**Biochemist:** What surface does this nanobody cover on its target, a bacterial DUF1287 domain-containing protein?

The target sequence is: MKIKFILFFAFFTYFYSLQAQENKLSFAALELTKNKVTYDPSYFSIPYPKGDVPKGKGVCTDVIIRAYRKLGIDLQQEVHEDMKANFSLYPKIWGLKRTDTNIDHRRVPNLMTFFKRKGTVKKITLNPNNYLPGDIVCWSLEGGLTHIGIVSSKKSPTNNKRYLIVHNIGLGQVLEDCLFNFKIIGHYRYMTNIGIMTK

The starting nanobody is: QVQLQESGGGVVGPGGSLRLACAFSGRISGLKTAAWFRQTPGEERDFVAAISTRYGSTSYGDFVEGRFTITRDNAKNTVNLQMNFLKPEDTADYYCAASENFTARENYDYWGQGTQVTVSS

This is the structural model for those sequences.
Amino acid sequence: MKIKFILFFAFFTYFYSLQAQENKLSFAALELTKNKVTYDPSYFSIPYPKGDVPKGKGVCTDVIIRAYRKLGIDLQQEVHEDMKANFSLYPKIWGLKRTDTNIDHRRVPNLMTFFKRKGTVKKITLNPNNYLPGDIVCWSLEGGLTHIGIVSSKKSPTNNKRYLIVHNIGLGQVLEDCLFNFKIIGHYRYMTNIGIMTK
Amino acid sequence: QVQLQESGGGVVGPGGSLRLACAFSGRISGLKTAAWFRQTPGEERDFVAAISTRYGSTSYGDFVEGRFTITRDNAKNTVNLQMNFLKPEDTADYYCAASENFTARENYDYWGQGTQVTVSS
């Protein structure tokens, strides 16, 4: 009886842990909205690995990086290592000949390549049901600029099939109903190794 | 220089609505953010709402609780604050502000003169 109870309790806690992790990125993103962050596109020299830009500063990609950091995933390191090994597969927009641990993970086109290579590419549609909590969405903005955000677990007050987005497009880390406000150019999921990578 | 002029303030009963407007003039092409703040006598200025003039993204103060909506009309060079379900504690001077930087709650470069909103029975 005691051995069966211990095994049952361990199985229940393992199962509960898996379900919690399916929503962990959306919850991490929602926690970020509690922090005051000023949009700052300046170049910063940061430590490697586990480097971050100054507290209270960031751009759109820093929402993604910081949300994954809460899950124990260091995108600075993961993007750097993949980009170093596969430099020719990454965008050449900036004319660089080698990786830069200060900024490579902070550029939307590099994150899109990383998620395409290491995550799951999801369909781009006009159907809000295809965009679920923990999904990563990328948009095209005016003038060829790119943007990125996280689908949260909070539903739109005006449409119960659409989830609100956590992002920073200039006004800090905010929760907003903006999924279809710009042209979607990427849709990804990256949460592949729950037990090993989240530790 | 940038000039901001508020309008639409007035007196309304509890539960009522008002729509504030802020008209921008002058050299406005460099503006990135517009906002509304409010102030009661003897208190610090309180953040109400901000909108990105480039991207239309919005941010709201916690006390708003979904009751106010900030919008921009690019054709009229205006930013509007629709205020619904007004409460007596919403009584204040409301100020329009603008910045040449992306910001939500601080570091605004330009300010209007304000418009009074009074919520009373």
């Amino acid at each position: 009886m005691k051995i069966k109870f211990i095994l049952f309790f361990a199985f229940f806690t393992y199962f509960y842990s898996l379900q919690a992790q399916e929503n962990k990125l959306s919850f991490a993103a929602l926690e970020l909205t509690k922090n005051k962050v000023t949009y700052d596109p300046s170049y910063f020299s940061i430590p490697y690995p586990k480097g971050d830009v100054p507290k209270g500063k960031g751009v759109c990609t820093d929402v993604i990086i910081r949300a994954y950091r809460k899950l124990g995933i260091d995108l600075q390191q993961e993007v750097h290592e993949d980009m170093k090994a596969n430099f020719s597969l990454y965008p050449k927009i900036w004319g660089l000949k080698r990786t830069d641990t200060n900024i490579d993970h902070r550029r939307v086109p590099n994150l899109m390549t990383f998620f395409k290579r290491k995550g799951t590419v999801k369909k781009i549609t006009l159907n809000p049901n295809n965009y679920l909590p923990g999904d990563i969405v990328c948009w095209s903005l005016e003038g060829g600029l790119t943007h990125i955000g996280i689908v949260s677990s909070k539903k739109s007050p005006t449409n119960n099939k659409r989830y609100l987005i956590v992002h920073n497009i200039g006004l800090g880390q905010v929760l907003e109903d903006c999924l279809f406000n710009f042209k979607i150019i990427g849709h990804y999921r990256y949460m592949t190794n729950i037990g090993i990578m989240t530790k | 220089q940038v000039q901001l002029q508020e309008s639409g303030g007035g007196v309304v009963g509890p539960g009522g609505s008002l729509r504030l407007a802020c008209a921008f003039s002058g050299r406005i092409s460099g503006l990135k953010t517009a906002a509304w703040f409010r102030q009661t006598p003897g208190e610090e200025r309180d953040f109400v709402a901000a909108i990105s003039t480039r991207y239309g993204s919005t941010s709201y103060g916690d006390f708003v609780e979904g009751r106010f909506t900030i919008t921009r009309d690019n054709a009229k060079n205006t930013v509007n604050l629709q205020m619904n379900f007004l409460k007596p504690e919403d009584t204040a001077d409301y100020y329009c502000a603008a910045s040449e930087n992306f910001t939500a709650r601080e570091n605004y470069d330009y300010w209007g003169q304000g418009t009074q909103v009074t919520v009373s029975s």

**Structural biologist:** A largely hydrophobic patch of loops and strands. Every structure and binding outcome here comes from computation, not measurement. Numbering runs sequentially along each chain, without an antibody scheme.

In the binder's CDR2, Tyr55 rests against target Leu141, Ile169 and Phe182, and Ser59 against target Leu171. Binder Ser57 and the backbone of Thr58 hydrogen-bond to target Glu176. In CDR3, Phe102 lies against target Tyr39 and Gly170, and Ala104 against target Leu171. Each mutant is made from the best nanobody so far, the template.

**Biochemist:** What does Phe102Trp + Thr103Phe do?

**Structural biologist:** The modelled interface deteriorates sharply. Binder Phe102 already meets target Tyr39 and Gly170, while Thr103 only grazes target Gly170 and Leu171. Two enlarged side chains may crowd that loop, but the mutant cannot be placed reliably.

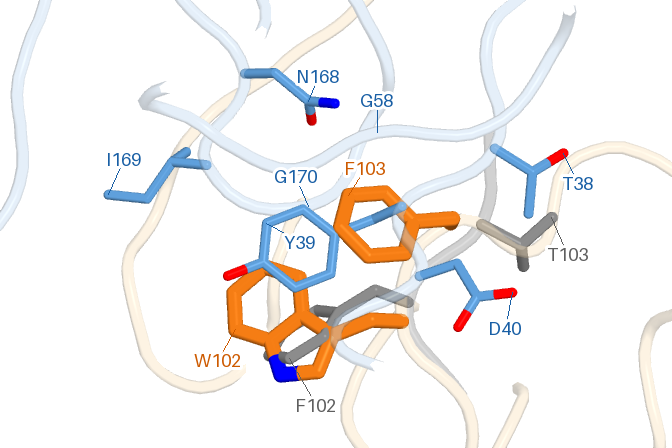
Phe102Trp + Thr103Phe overlaid on the template's pose, with old side chains gray, new ones orange, and target residues, including Tyr39 and Gly170, blue. Only one of the repeated predictions is pictured each time, with dashes for its possible hydrogen bonds; the discussion ignores those that don't recur across predictions.

**Biochemist:** And Tyr55Val + Phe102Tyr?

**Structural biologist:** Predicted affinity decreases greatly, and the new contacts are uncertain. Valine probably covers less of target Leu141, Ile169 and Phe182 than a ring does, while tyrosine adds a hydroxyl that needs water or a partner. Either could be responsible.

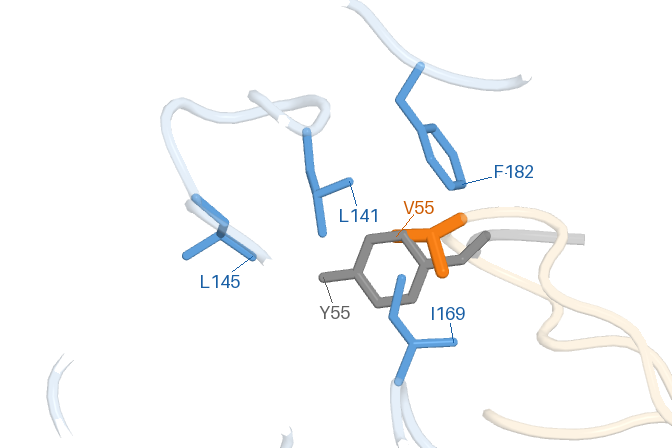
Tyr55Val beside target Leu141, Ile169 and Phe182.

**Biochemist:** How about Tyr55Phe + Thr103Phe?

**Structural biologist:** That is predicted to be severely damaging, with no dependable binding geometry. Binder position 55 loses only its hydroxyl, whereas 103 gains a bulky ring near target Gly170. I suspect the larger change, though the pair doesn't separate them.

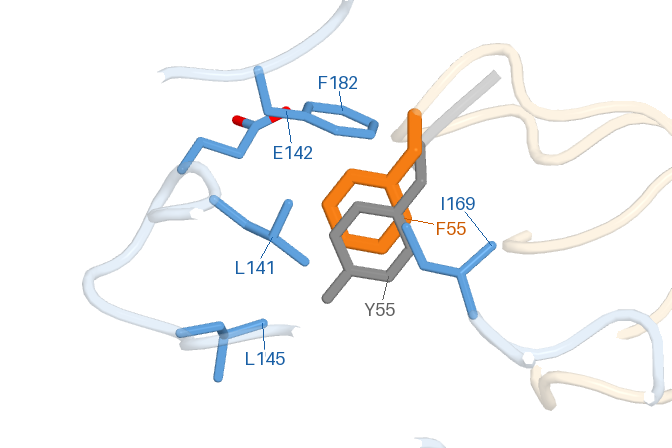
Tyr55Phe among target Leu141, Glu142, Ile169 and Phe182.

**Biochemist:** Ala50Phe + Thr103Ile?

**Structural biologist:** The modelled interface deteriorates badly. Both original residues brush target Leu171. Larger hydrophobic groups might seem suited to a leucine, but no convincing arrangement emerges. A light contact need not mean spare room.

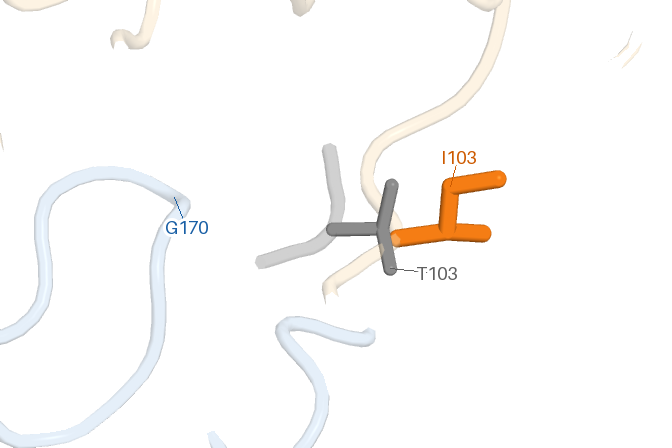
Thr103Ile near target Gly170, overlaid on the template's pose.

**Biochemist:** What happens with Ser52Tyr + Tyr55Arg?

**Structural biologist:** Predicted affinity decreases steeply. A small serine at the edge of target Leu171 becomes a large ring, and a charge replaces the ring facing target Leu141, Ile169 and Phe182. Crowding and the cost of burying charge are both plausible, but the mutant's placement is unresolved.

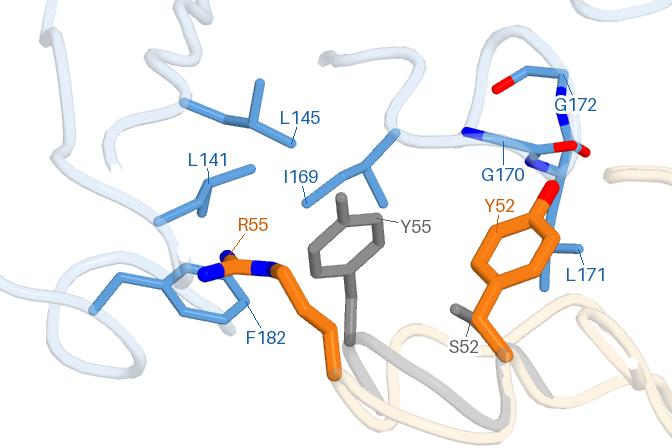
Ser52Tyr + Tyr55Arg near target Leu141, Ile169 and Leu171, overlaid on the template's pose.

**Biochemist:** And Thr58Val + Ser59Asp?

**Structural biologist:** The pair is predicted to be very damaging, leaving no trustworthy contacts. Binder Thr58 bonds to target Glu176 through its backbone, which valine could in principle still do. Aspartate, however, would put negative charge against target Leu171 and might repel that glutamate.

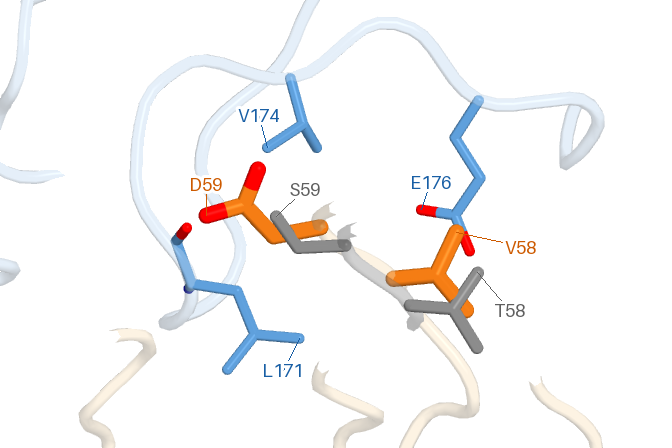
Thr58Val + Ser59Asp beside target Leu171, Val174 and Glu176.

**Biochemist:** What about Arg54Met + Arg105Glu?

**Structural biologist:** It is predicted to be tolerated, with essentially no change. Binder Arg105 only skims target Lys36, a like charge, whereas Glu105 lies against it and forms a salt bridge. Binder Met54 loses arginine's faint contact with target Glu142 and Leu145. Despite the new bridge there is no net gain, so neither mutation is kept.

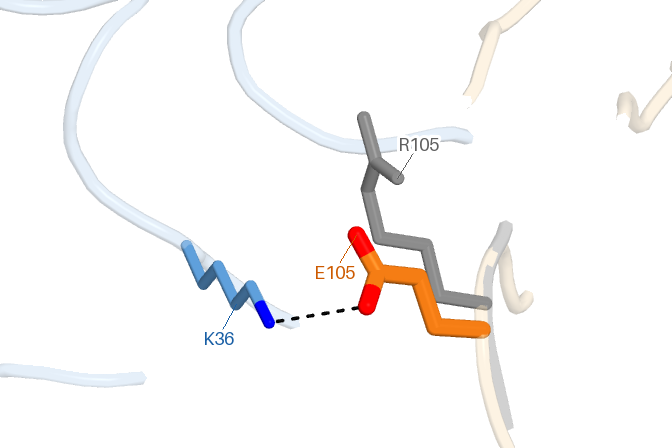
Arg105Glu with target Lys36.

**Biochemist:** Arg54Ala + Thr103Ile?

**Structural biologist:** Here the modelled interface deteriorates severely, and the nanobody's position becomes unclear. Alanine removes a marginal arginine, while isoleucine replaces threonine's hydroxyl with hydrocarbon near target Gly170. Every mutant enlarging binder position 103 so far has fared badly, which casts suspicion there.

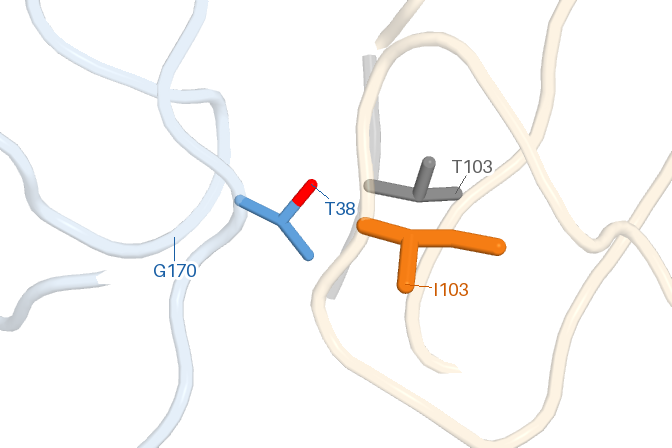
Thr103Ile near target Thr38 and Gly170.

**Biochemist:** How does Ser59Tyr + Phe102Val fare?

**Structural biologist:** Predicted affinity decreases markedly. Valine removes the ring that meets target Tyr39 and Gly170, and tyrosine adds bulk where serine already touches target Leu171. A gap at one site and a clash at the other are possible, though there is no reliable complex to check.

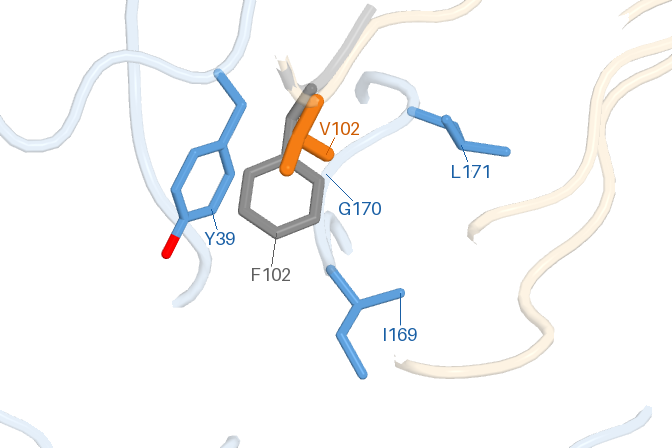
Phe102Val near target Tyr39 and Gly170, overlaid on the template's pose.

**Biochemist:** And Ser57Asp + Arg105Asn?

**Structural biologist:** This is predicted to be highly damaging, with no settled orientation. Binder Arg105 has little contact with target Lys36 to lose, but Ser57 hydrogen-bonds to target Glu176. Aspartate would normally be unable to donate that bond and would bring two negative charges together, making it the likelier cause.

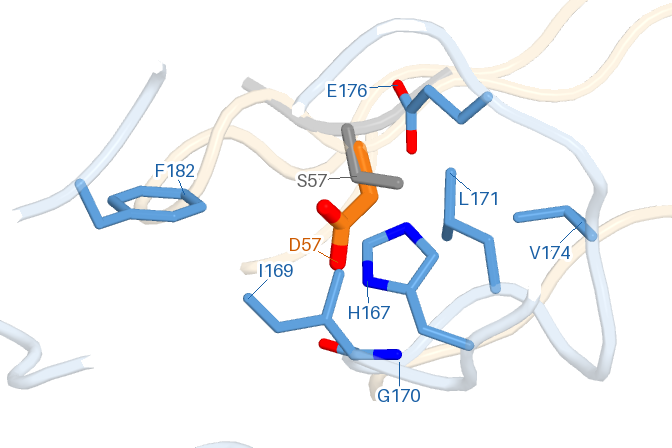
Ser57Asp near target His167 and Glu176, overlaid on the template's pose.

**Biochemist:** What about Ser52Leu + Tyr55Phe?

**Structural biologist:** The modelled interface improves, and this mutant becomes the template. Where binder Ser52 hardly reaches target Leu171, leucine nestles against target Ile169, Gly170 and Leu171. Binder Phe55 retains tyrosine's three hydrophobic partners, so those contacts don't require the hydroxyl. Added nonpolar burial may explain the gain, although either mutation could contribute.

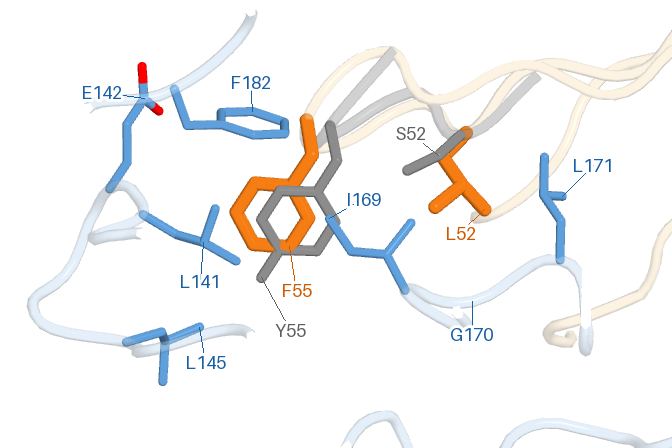
Ser52Leu + Tyr55Phe among target Leu141, Ile169, Gly170, Leu171 and Phe182.

**Biochemist:** Thr58Gln + Thr103Trp?

**Structural biologist:** Predicted affinity decreases sharply against the new template. The docking is too uncertain to tell whether the backbone bond to target Glu176 survives. Tryptophan again adds bulk beside target Gly170 and Leu171, consistent with limited room there.

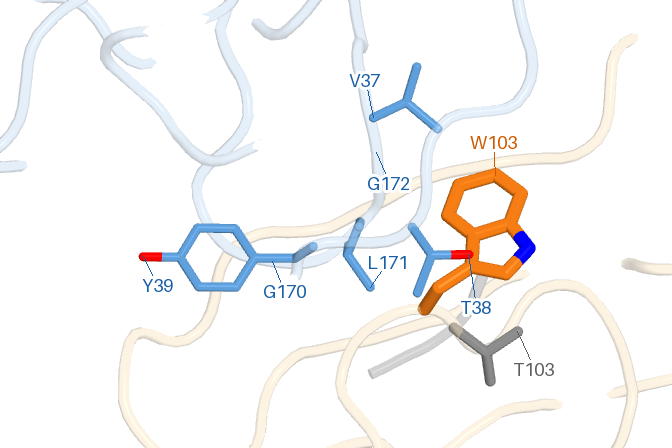
Thr103Trp near target Tyr39, Gly170 and Leu171.

**Biochemist:** And Phe55Ile + Ser59Phe?

**Structural biologist:** Together they are predicted to be strongly damaging, and no clear binding mode remains. Isoleucine is hydrophobic but may not match a flat ring's fit against target Leu141, Ile169 and Phe182. Binder Phe59, like the earlier tyrosine, may be too large beside target Leu171.

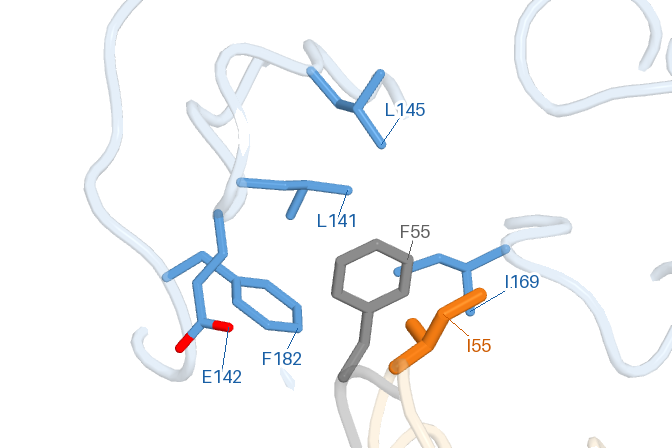
Phe55Ile near target Leu141, Ile169 and Phe182, overlaid on the template's pose.

**Biochemist:** What does Arg54Ser + Thr103Gly do?

**Structural biologist:** Predicted affinity decreases, though less drastically. Binder Gly103 turns threonine's glancing contact into a backbone-to-backbone hydrogen bond with target Gly170, while Ser54 loses arginine's light touch on target Glu142, Gly143 and Leu145. These contacts don't readily explain the decline; glycine's flexibility might cost more than its bond returns.

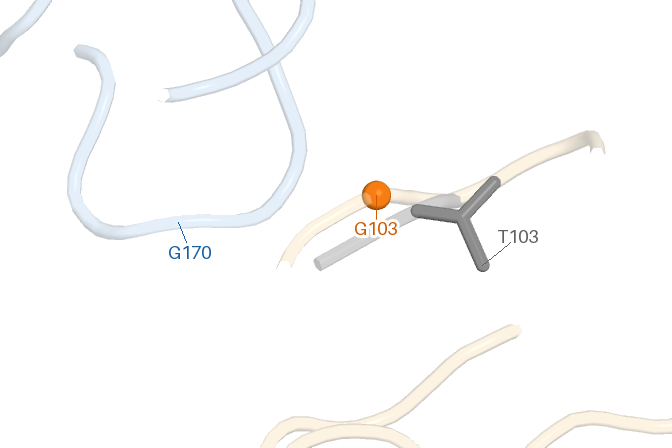
Thr103Gly with target Gly170.

**Biochemist:** Ala50Lys + Phe55Ser?

**Structural biologist:** The modelled interface deteriorates greatly, leaving the new contacts undefined. Lysine brings length and charge to where alanine brushes target Leu171, and serine strips the ring from target Leu141, Ile169 and Phe182. Both seem poorly matched to nonpolar surfaces.

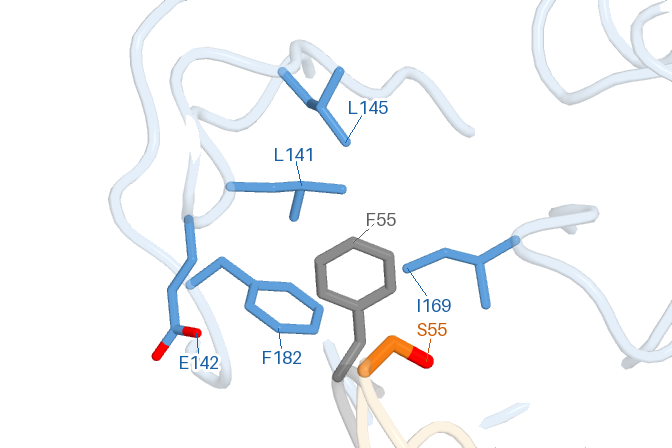
Phe55Ser near target Leu141, Ile169 and Phe182, overlaid on the template's pose.

**Biochemist:** How about Ala50Asn + Ala104Ser?

**Structural biologist:** Predicted affinity increases greatly, and both mutations join the template. Binder Asn50 sits against target Leu171, which alanine only brushed. Binder Ser104 trades alanine's nonpolar contact with that leucine for a hydrogen bond to its backbone. Meanwhile binder Ser59 shifts from target Leu171 to Val174. These modest additions may seat the target loop more precisely, but neither can take sole credit.

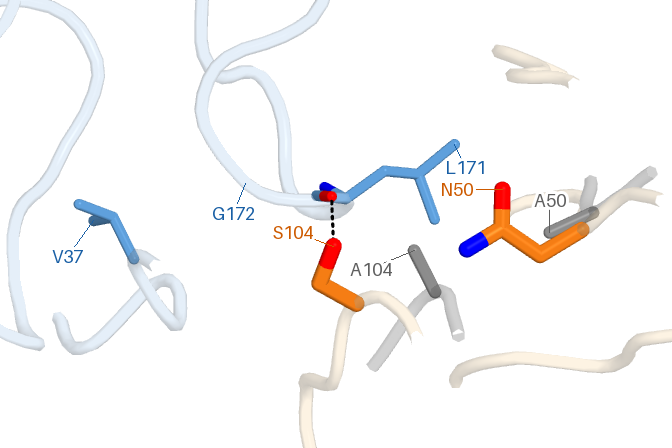
Ala50Asn + Ala104Ser beside target Val37, Leu171 and Gly172.

**Biochemist:** And Leu52Phe + Ser104Met?

**Structural biologist:** That is predicted to be severely damaging, so the template stands. Methionine lacks the hydroxyl that presumably bonds to the backbone of target Leu171, and phenylalanine may overfill leucine's place against target Ile169, Gly170 and Leu171. Without a credible placement, both remain inferences.

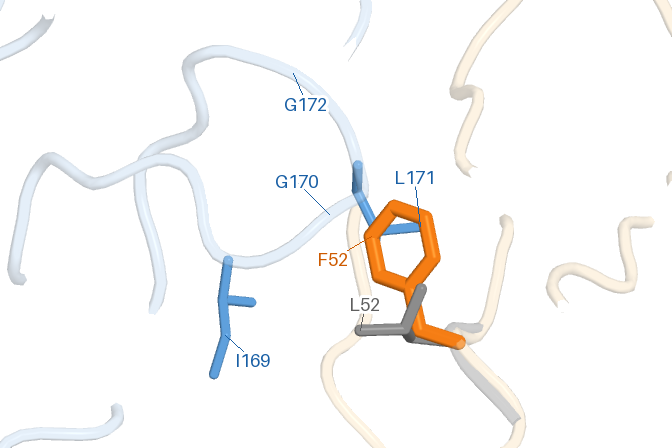
Leu52Phe near target Ile169, Gly170 and Leu171, overlaid on the template's pose.

**Biochemist:** Which design is best overall?

**Structural biologist:** The one carrying Ala50Asn + Ser52Leu + Tyr55Phe + Ala104Ser. Its interface is modelled with confidence, and its predicted affinity is far above that of the starting nanobody.

Its sequence is: QVQLQESGGGVVGPGGSLRLACAFSGRISGLKTAAWFRQTPGEERDFVANILTRFGSTSYGDFVEGRFTITRDNAKNTVNLQMNFLKPEDTADYYCAASENFTSRENYDYWGQGTQVTVSS

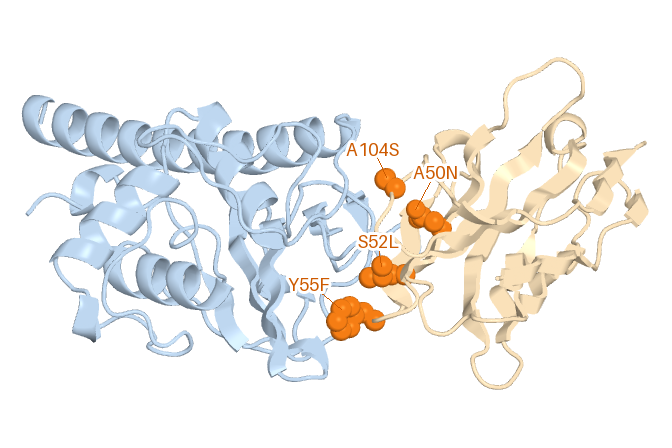
The whole final complex, with the target pale blue, the binder pale orange, and side chains that differ from the start as orange spheres.

**Biochemist:** So what does this target want from a binder?

**Structural biologist:** The predictions favor a close fit around the target loop from Ile169 to Leu171. On the binder, that means leucine at 52, a modest side chain such as asparagine at 50, and a small hydrogen-bond donor at 104. They favor rings on either side: Phe55 against target Leu141, Glu142, Ile169 and Phe182, and Phe102 against target Tyr39 and Gly170. Around these, binder Ser57 and the Thr58 backbone bond to target Glu176, a small Ser59 meets target Val174, and binder Glu106 forms a salt bridge with target Lys36.

They disfavor bulk at binder positions 59 and 103, aromatics at 50 and 52, lysine at 50, acids at 57 and 59, and losing the ring at 55 or 102. Because the mutations come in pairs, each single-position preference is an inference.